The target is a CARD domain-containing protein from Candidatus Bathyarchaeota.

Target sequence: MAKSRRQLIRELAEELDIVDEMFDVLLEILEEKGLLNRDDFDRRLRERLNRLANLRSLREVAGEYEGKGD

Starting nanobody, numbered sequentially along the chain: QVQLQESGGGLVQPGGSLRLSCAASGDIVRILATGWYRQAPGHQRELVAVKYSVFSTDYTESVKGRFTISRDNARKMVYLQMNSLKPEDTAVYYCNALALVFVGDSVEAENYWGQGTQVTVSS

Modelled complex:
Amino acid sequence: MAKSRRQLIRELAEELDIVDEMFDVLLEILEEKGLLNRDDFDRRLRERLNRLANLRSLREVAGEYEGKGD
Amino acid sequence: QVQLQESGGGLVQPGGSLRLSCAASGDIVRILATGWYRQAPGHQRELVAVKYSVFSTDYTESVKGRFTISRDNARKMVYLQMNSLKPEDTAVYYCNALALVFVGDSVEAENYWGQGTQVTVSS
Repeated sequence: MAKSRRQLIRELAEELDIVDEMFDVLLEILEEKGLLNRDDFDRRLRERLNRLANLRSLREVAGEYEGKGD
Repeated sequence: QVQLQESGGGLVQPGGSLRLSCAASGDIVRILATGWYRQAPGHQRELVAVKYSVFSTDYTESVKGRFTISRDNARKMVYLQMNSLKPEDTAVYYCNALALVFVGDSVEAENYWGQGTQVTVSS
């Protein structure tokens, strides 16, 4: 397989777009059936994503101790 | 060089409907979030609707039940369906997108804005 780095990144982005569409459809169906509160889902998801962002920030600080490789 | 182009604005009577479209063009790796903002004369630009790729859709309170944001990832299009329009909805509407783009060999998230489309609601 002789795909360039850019081609691989684009293919991964397309797969993520498909996953997003799948979740959008699933959430829509669950909400229509009364099985999901959309506001509560969004709030919980934001809280989890904020925790991931905080962990990333800690890793960036650790990288600075290794030097700012130029 | 990503560009957003709005269309669909115009003059409409109270109670009428309009559908705004936003076409994203350029070398986009992935759209992370899209939204619509509006600005009336003498007011600050305010959020109308936003849709995230991993978050749900959110609306400002004054448009809930009347406006619907949607998107078509394959065509890089974002839409705002506006029903039951009121004179207070009169404003310039702007499309916004947070998109991943190549910067050299890196991928970076960048914000983009359209130039705006006028929506006027009056009898």

Every structure and outcome described here was computed, and none has been confirmed by experiment.

Trial 1 introduced R30Y/D58N into the nanobody. In CDR1, R30 lay against the target's A13 and L16 and formed salt bridges with D17 and D20, while D58 in CDR2 grazed the target's R46. The variant scored level with the starting design, which remained the current lead. The binder shifted, and Y30 rested on L16 and D17 with a hydrogen bond to D20, perhaps compensating for the lost charge pairs.

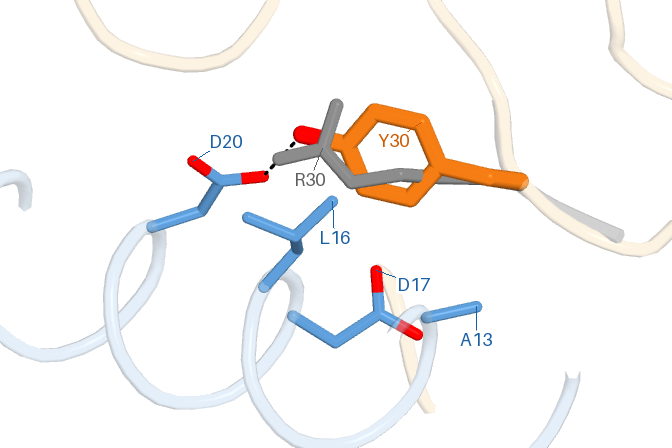
R30Y beside the target's A13, L16, D17 and D20, with the old side chain in gray, the new one in orange and target residues in blue. In every panel, a dashed line is a polar contact in that particular model; the discussion ignores those that don't recur across predictions.

Trial 2, I28V/D58E, altered two binder residues that only brushed the target, at R10 and R46 respectively. Predicted binding was essentially unchanged. Although the binder settled differently, V28 remained marginal and E58 found no consistent partner, suggesting that little was at stake in either mutation.

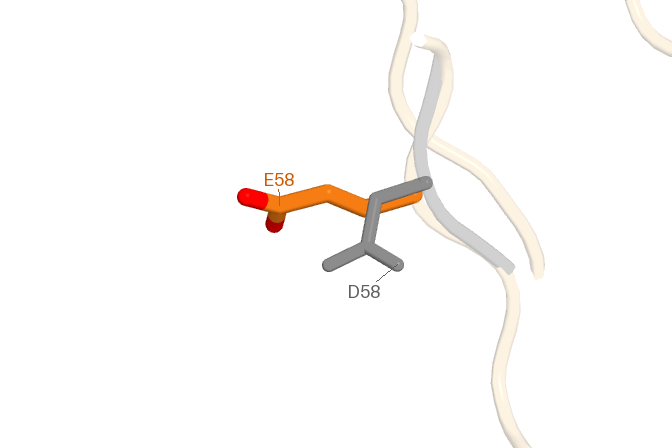
D58E, with the old binder laid onto the new pose and no target residue near enough to draw.

Trial 3 combined R30Y/D105W, replacing the salt-bridging arginine and a CDR3 aspartate that had a backbone hydrogen bond to the target's R5. This variant came out behind in the prediction. It could not be placed reliably on the target, so contacts offered no explanation, though the tolerance of Y30 in trial 1 cast suspicion on the tryptophan.

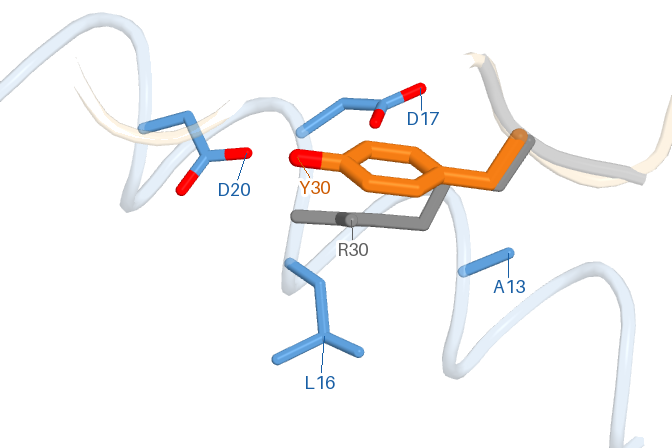
R30Y near the target's A13, L16, D17 and D20, with the variant laid onto the earlier design's pose.

Trial 4 changed CDR2 with F55V/S56L. F55 had leaned on the target's L45, R46 and L49, and S56 had touched R38 and hydrogen-bonded to D42. The pair was predicted to boost binding and became the current lead. V55 now sat among the target's F23, D24, L27 and F41, with a backbone hydrogen bond to R38, while L56 lay against D42 and R46. The loop appeared to have found a better fit against a largely hydrophobic patch, although the two contributions could not be separated.

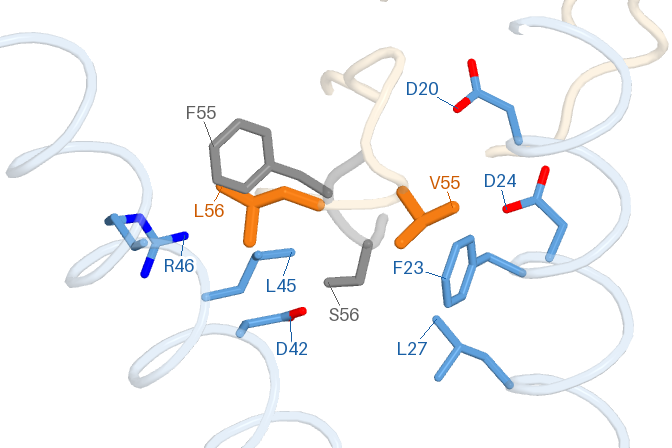
F55V/S56L among the target's D20, F23, D24, L27, D42, L45 and R46.

Trial 5 tested R30K/F102L. Besides its earlier contacts, R30 in the current lead hydrogen-bonded to the backbone of the target's L16, and F102 in CDR3 spanned R6, I9 and R10. The variant was predicted to bind more weakly. K30 kept both salt bridges but not the backbone bond, and L102 no longer reached R10. A phenyl ring can cover the aliphatic stems of arginines more broadly than leucine can, which may explain the decline.

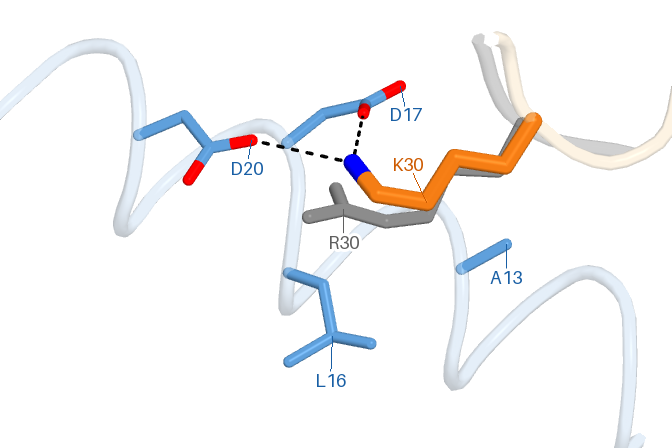
R30K with the target's A13, L16, D17 and D20.

In trial 6, V54P/D58Q replaced a valine in glancing contact with the target's D20, L45 and L49, and an aspartate that by now formed a salt bridge with R46. It scored above the current lead and took its place. P54 rested on D20, while Q58 lay along R46 and hydrogen-bonded to it. Proline restricts the backbone and may have steadied CDR2, while glutamine preserved a polar contact without needing a charge.

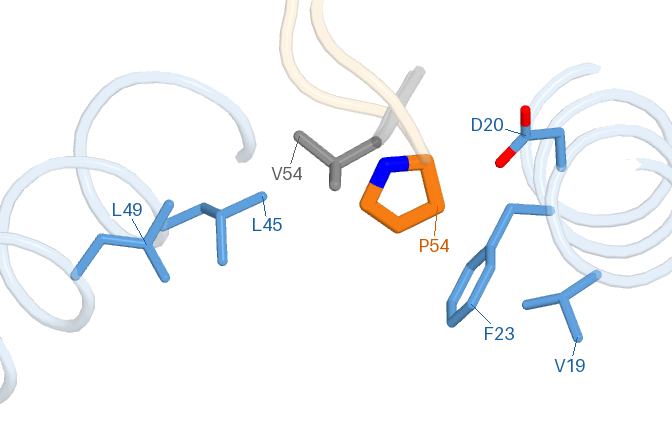
V54P near the target's V19, D20, F23, L45 and L49.

Trial 7 made the mutations L56F/T57F. L56 had been touching the target's D42 and L45, and T57 held D42 through both backbone and side-chain hydrogen bonds. The change was predicted to diminish binding. F56 lay against L45 and R46 and F57 against R38, leaving neither in contact with D42. The rings apparently could not make up for those polar bonds, even with a new salt bridge from the binder's R71 to D20.

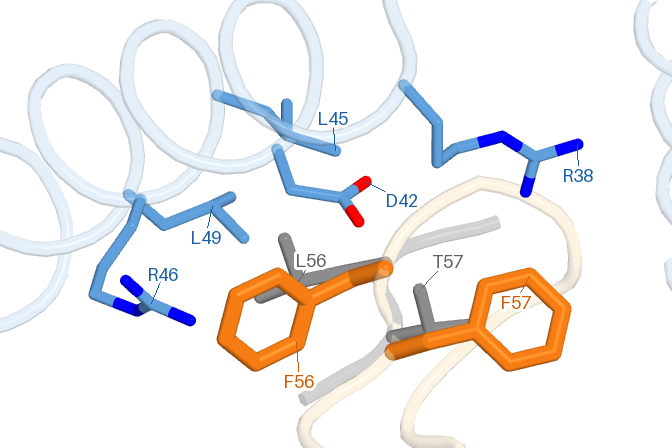
L56F/T57F beside the target's R38, D42, L45, R46 and L49.

Trial 8 was K51R/G104V. The binder's K51 paired with the target's D24 while sitting near the like-charged R38, and G104 had a backbone hydrogen bond to R6. The prediction showed no real change, and the current lead stayed. R51 reproduced both the attraction and the possible repulsion, and V104 kept the backbone bond, so the chemistry was much as before.

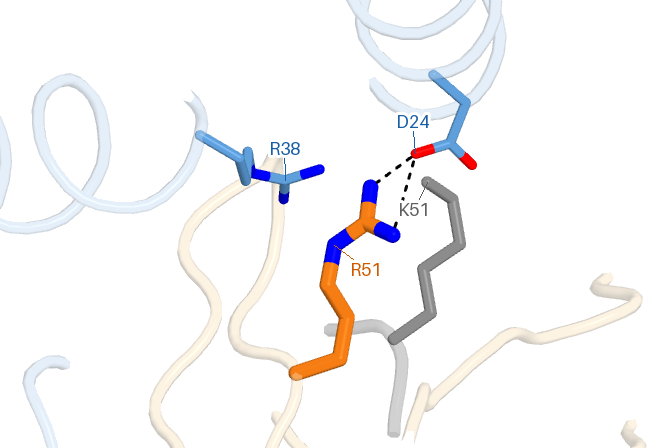
K51R with the target's D24 and R38.

Trial 9, I28Y/G104E, revisited the isoleucine at the fringe of the target's R10 and the glycine bonded to R6. The variant tied with the current lead. Y28 gained a backbone hydrogen bond to R10, and E104 retained the one to R6 without forming a salt bridge. An acidic side chain near an arginine evidently did not guarantee a useful pairing.

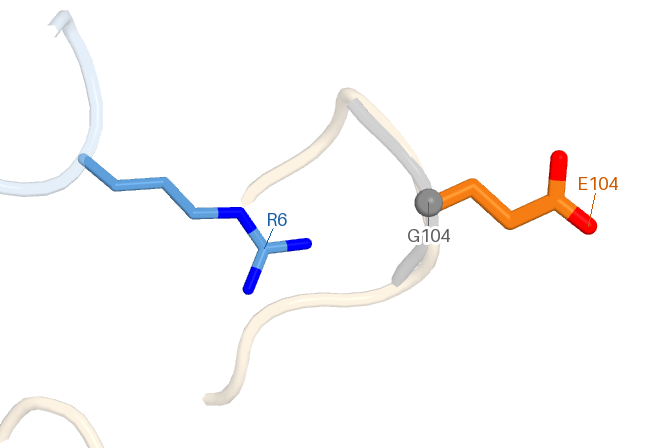
G104E next to the target's R6.

Trial 10 introduced P54R/G104W, replacing the proline that rested on the target's D20 and, again, the glycine bonded to R6. It scored below the current lead. R54 only skimmed D20 and L45, making no salt bridge, whereas W104 preserved the backbone bond. Since position 104 had accepted other side chains, losing proline was the likelier cause, though tryptophan's bulk could not be excluded.

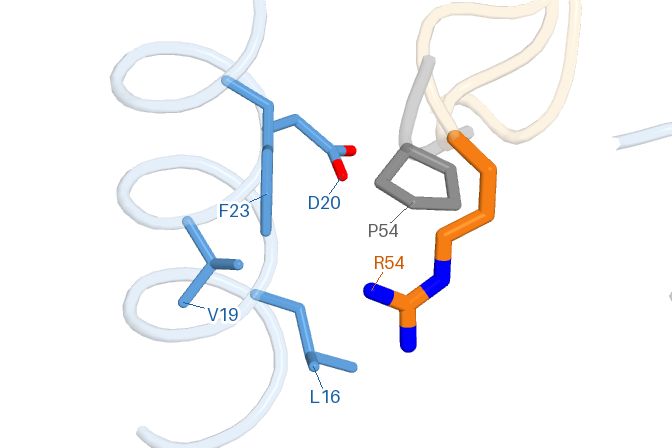
P54R near the target's L16, V19, D20 and F23.

Trial 11 tested S53D/D105N. The binder's S53 hydrogen-bonded to the target's D20, and D105 had its backbone bond to R5. Weaker binding was predicted. D53 placed a negative charge beside D20, and N105 was left with only a faint contact to R5. Exchanging a hydrogen bond for repulsion between carboxylates was a plausible cost, possibly compounded by the loosening in CDR3.

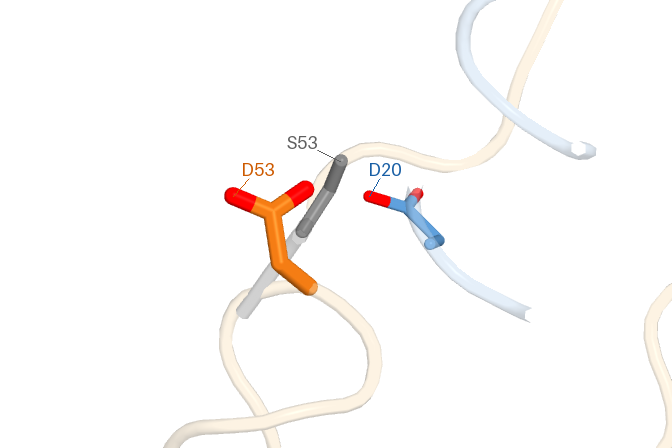
S53D beside the target's D20.

In trial 12, T57S/D105Y altered the threonine bonded to the target's D42 and the aspartate bonded to R5. The variant came out neither ahead nor behind and was not carried forward. S57 kept the backbone bond to D42 and hydrogen-bonded to R38, while Y105 kept the backbone bond to R5. A small hydroxyl residue seemed sufficient at 57, and a negative charge appeared dispensable at 105.

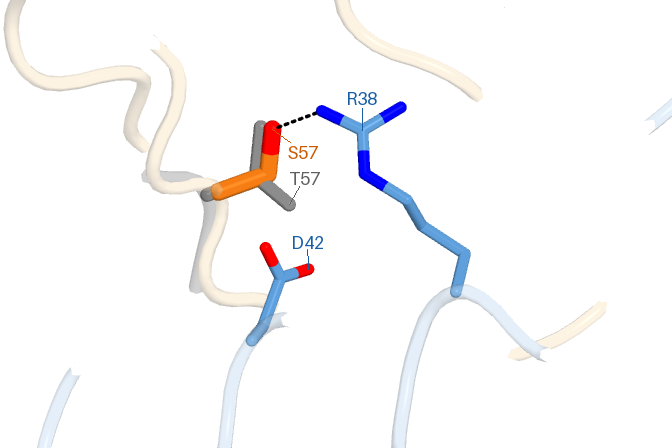
T57S with the target's R38 and D42.

Trial 13, P54V/V55F, restored two starting residues. P54 had rested on the target's D20, and V55 had nestled against F23, L27 and F41 with a backbone bond to R38. The reversion came out behind in the prediction. V54 touched D20 and D24, and F55 reached F23, L27 and L45, but the links to F41 and R38 disappeared, as did the side-chain bond from the binder's T57 to D42. The compact proline and valine probably let the loop seat more closely.

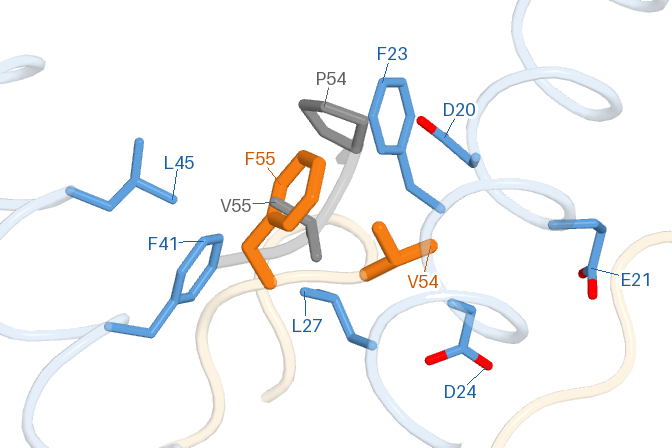
P54V/V55F among the target's D20, E21, F23, D24, L27, F41 and L45.

Trial 14 made the mutations D27T/F102V. The binder's D27 formed a salt bridge with the target's R10, and F102 covered R6, I9 and R10. The pair was predicted to diminish binding. T27 had no lasting contact, and V102 merely grazed the two arginines. R10 thus lost both its charge partner and most of its cover, and either loss could have mattered.

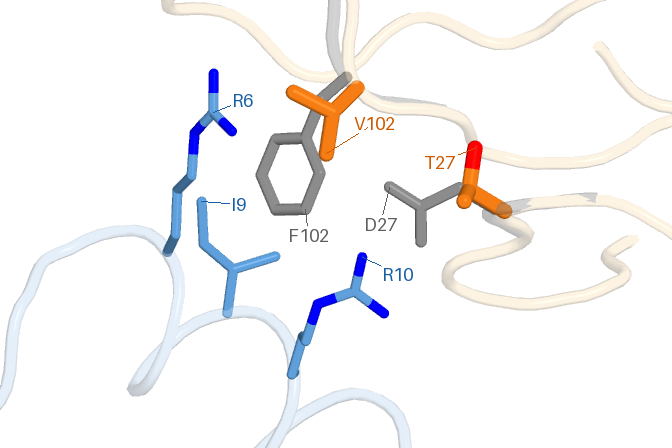
D27T/F102V near the target's R6, I9 and R10.

Trial 15, L56Y/D105Q, replaced the leucine lying on the target's D42 and L45 and the aspartate bonded to R5. The result scored below the current lead. Y56 touched D42 and hydrogen-bonded to R46 but gave up L45, while Q105 retained the backbone bond. As with F56, an aromatic ring seemed to fit this site less well than leucine.

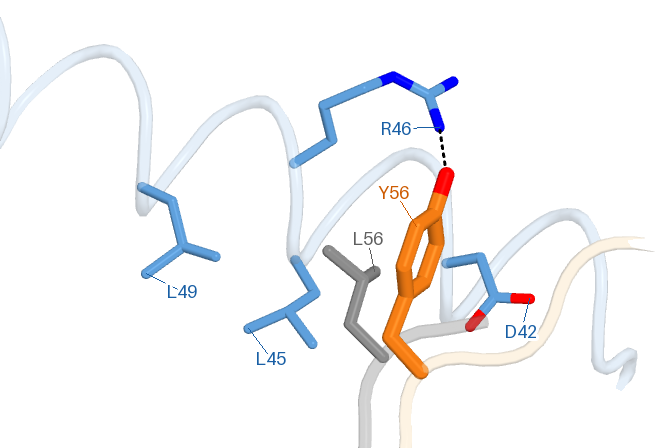
L56Y with the target's D42, L45, R46 and L49.

Trial 16 introduced R30N/V107I. R30 engaged the target's A13, L16, D17 and D20, and V107 in CDR3 touched I9. This variant was predicted to bind much more weakly. The binder moved, and N30 retained only A13, whereas I107 still met I9. Asparagine probably lacked both the charge to pair with the aspartates and the reach that had let tyrosine stand in.

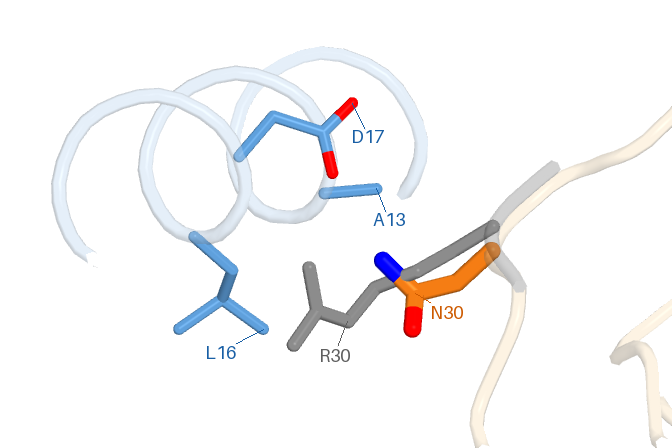
R30N near the target's A13, L16 and D17, with the old binder laid onto the new pose.

Trial 17 tested S53G/F102M, removing the serine bonded to the target's D20 and the ring spread over R6, I9 and R10. It fell behind in the prediction. G53 made no sustained contact, M102 missed R10 just as leucine had, and the binder's V55 slipped off F23. Both mutations gave up an interaction, so the cost may have been shared.

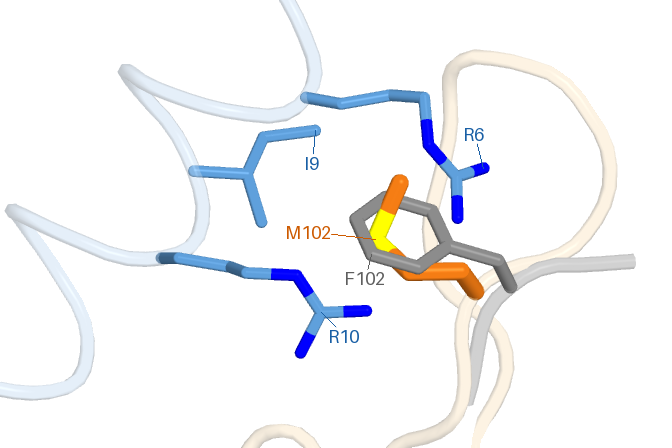
F102M against the target's R6, I9 and R10.

In trial 18, L56A/F102I changed the residue resting on the target's D42 and L45 together with the one covering R6, I9 and R10. The variant scored far below the current lead. A56 touched only L45 and I102 only R6, and the backbone bond from the binder's V55 to R38 was lost. Thinning the contacts in two loops at once likely accounted for the size of the drop.

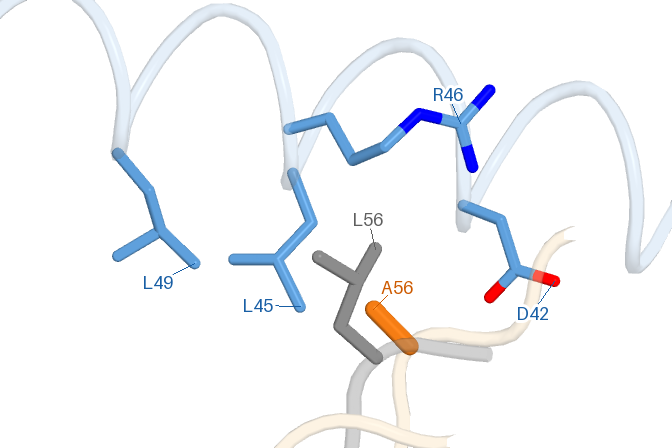
L56A near the target's D42, L45, R46 and L49.

Trial 19 combined R30K/L98R. R30 bridged the target's D17 and D20 and contacted A13 and L16, while L98 in CDR3 had no regular contact with the target. The variant was predicted to bind more tightly and became the current lead. K30 kept both salt bridges and the nonpolar contacts, and R98 also stayed clear of the target. Elsewhere, the binder's T57 switched its side-chain bond from D42 to R38, and its framework K64 met D39. These contacts did not clearly explain the gain, but they did suggest that F102L, rather than the lysine, had been the liability in trial 5.

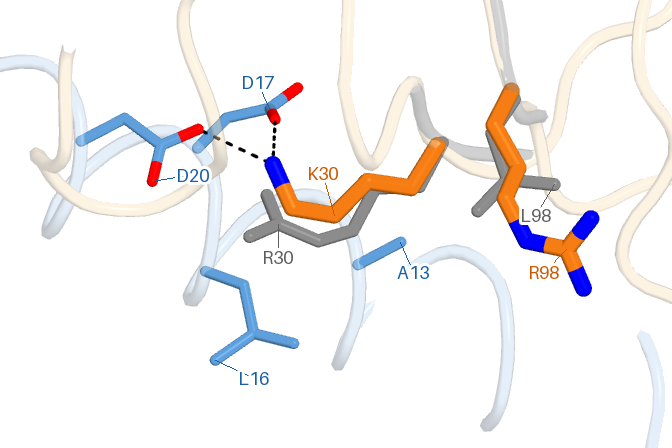
R30K, from the R30K/L98R variant, with the target's A13, L16, D17 and D20.

The best design overall therefore carried R30K/V54P/F55V/S56L/D58Q/L98R. It scored far above the starting nanobody, with a modelled interface of moderate confidence.

Final sequence: QVQLQESGGGLVQPGGSLRLSCAASGDIVKILATGWYRQAPGHQRELVAVKYSPVLTQYTESVKGRFTISRDNARKMVYLQMNSLKPEDTAVYYCNARALVFVGDSVEAENYWGQGTQVTVSS

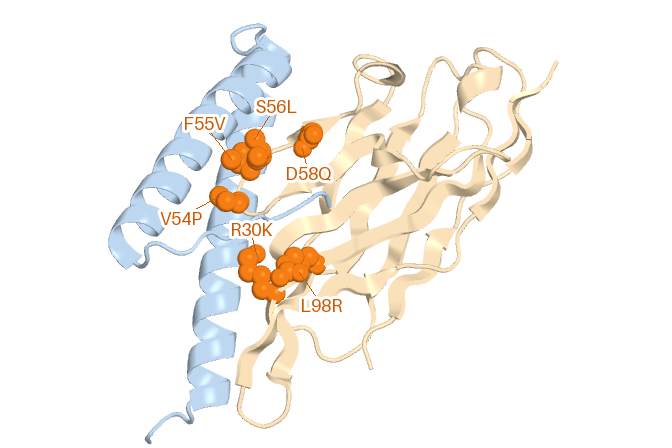
The final complex, with the target in pale blue, the binder in pale orange and side chains that differ from the start as orange spheres.

Against this helical target, the predictions favored a binder that met the acidic D17, D20 and D24 with positive charges and hydrogen-bond donors. That meant a long basic side chain at binder position 30, lysine or arginine at 51 and serine at 53, supported in the final model by framework R71 and N73. In CDR2 they favored proline at 54, a compact valine at 55 against the target's F23, L27 and F41, leucine at 56 over D42 and L45, and a small hydroxyl residue at 57 near R38 and D42. At the target's basic N-terminal end, they favored phenylalanine at 102 across R6, I9 and R10, with the binder's D27 paired to R10. Positions 104 and 105 bonded through the backbone and accepted some substitutions, though less reliably at 105. Q58 and R98 arrived in successful pairs but had no clear contact in the final model.

The changes to avoid, as inferred from paired mutations, were a short neutral residue at 30, an acid at 53, loss of proline at 54, aromatic rings at 55 to 57, alanine at 56 and any of the tested aliphatic replacements for F102.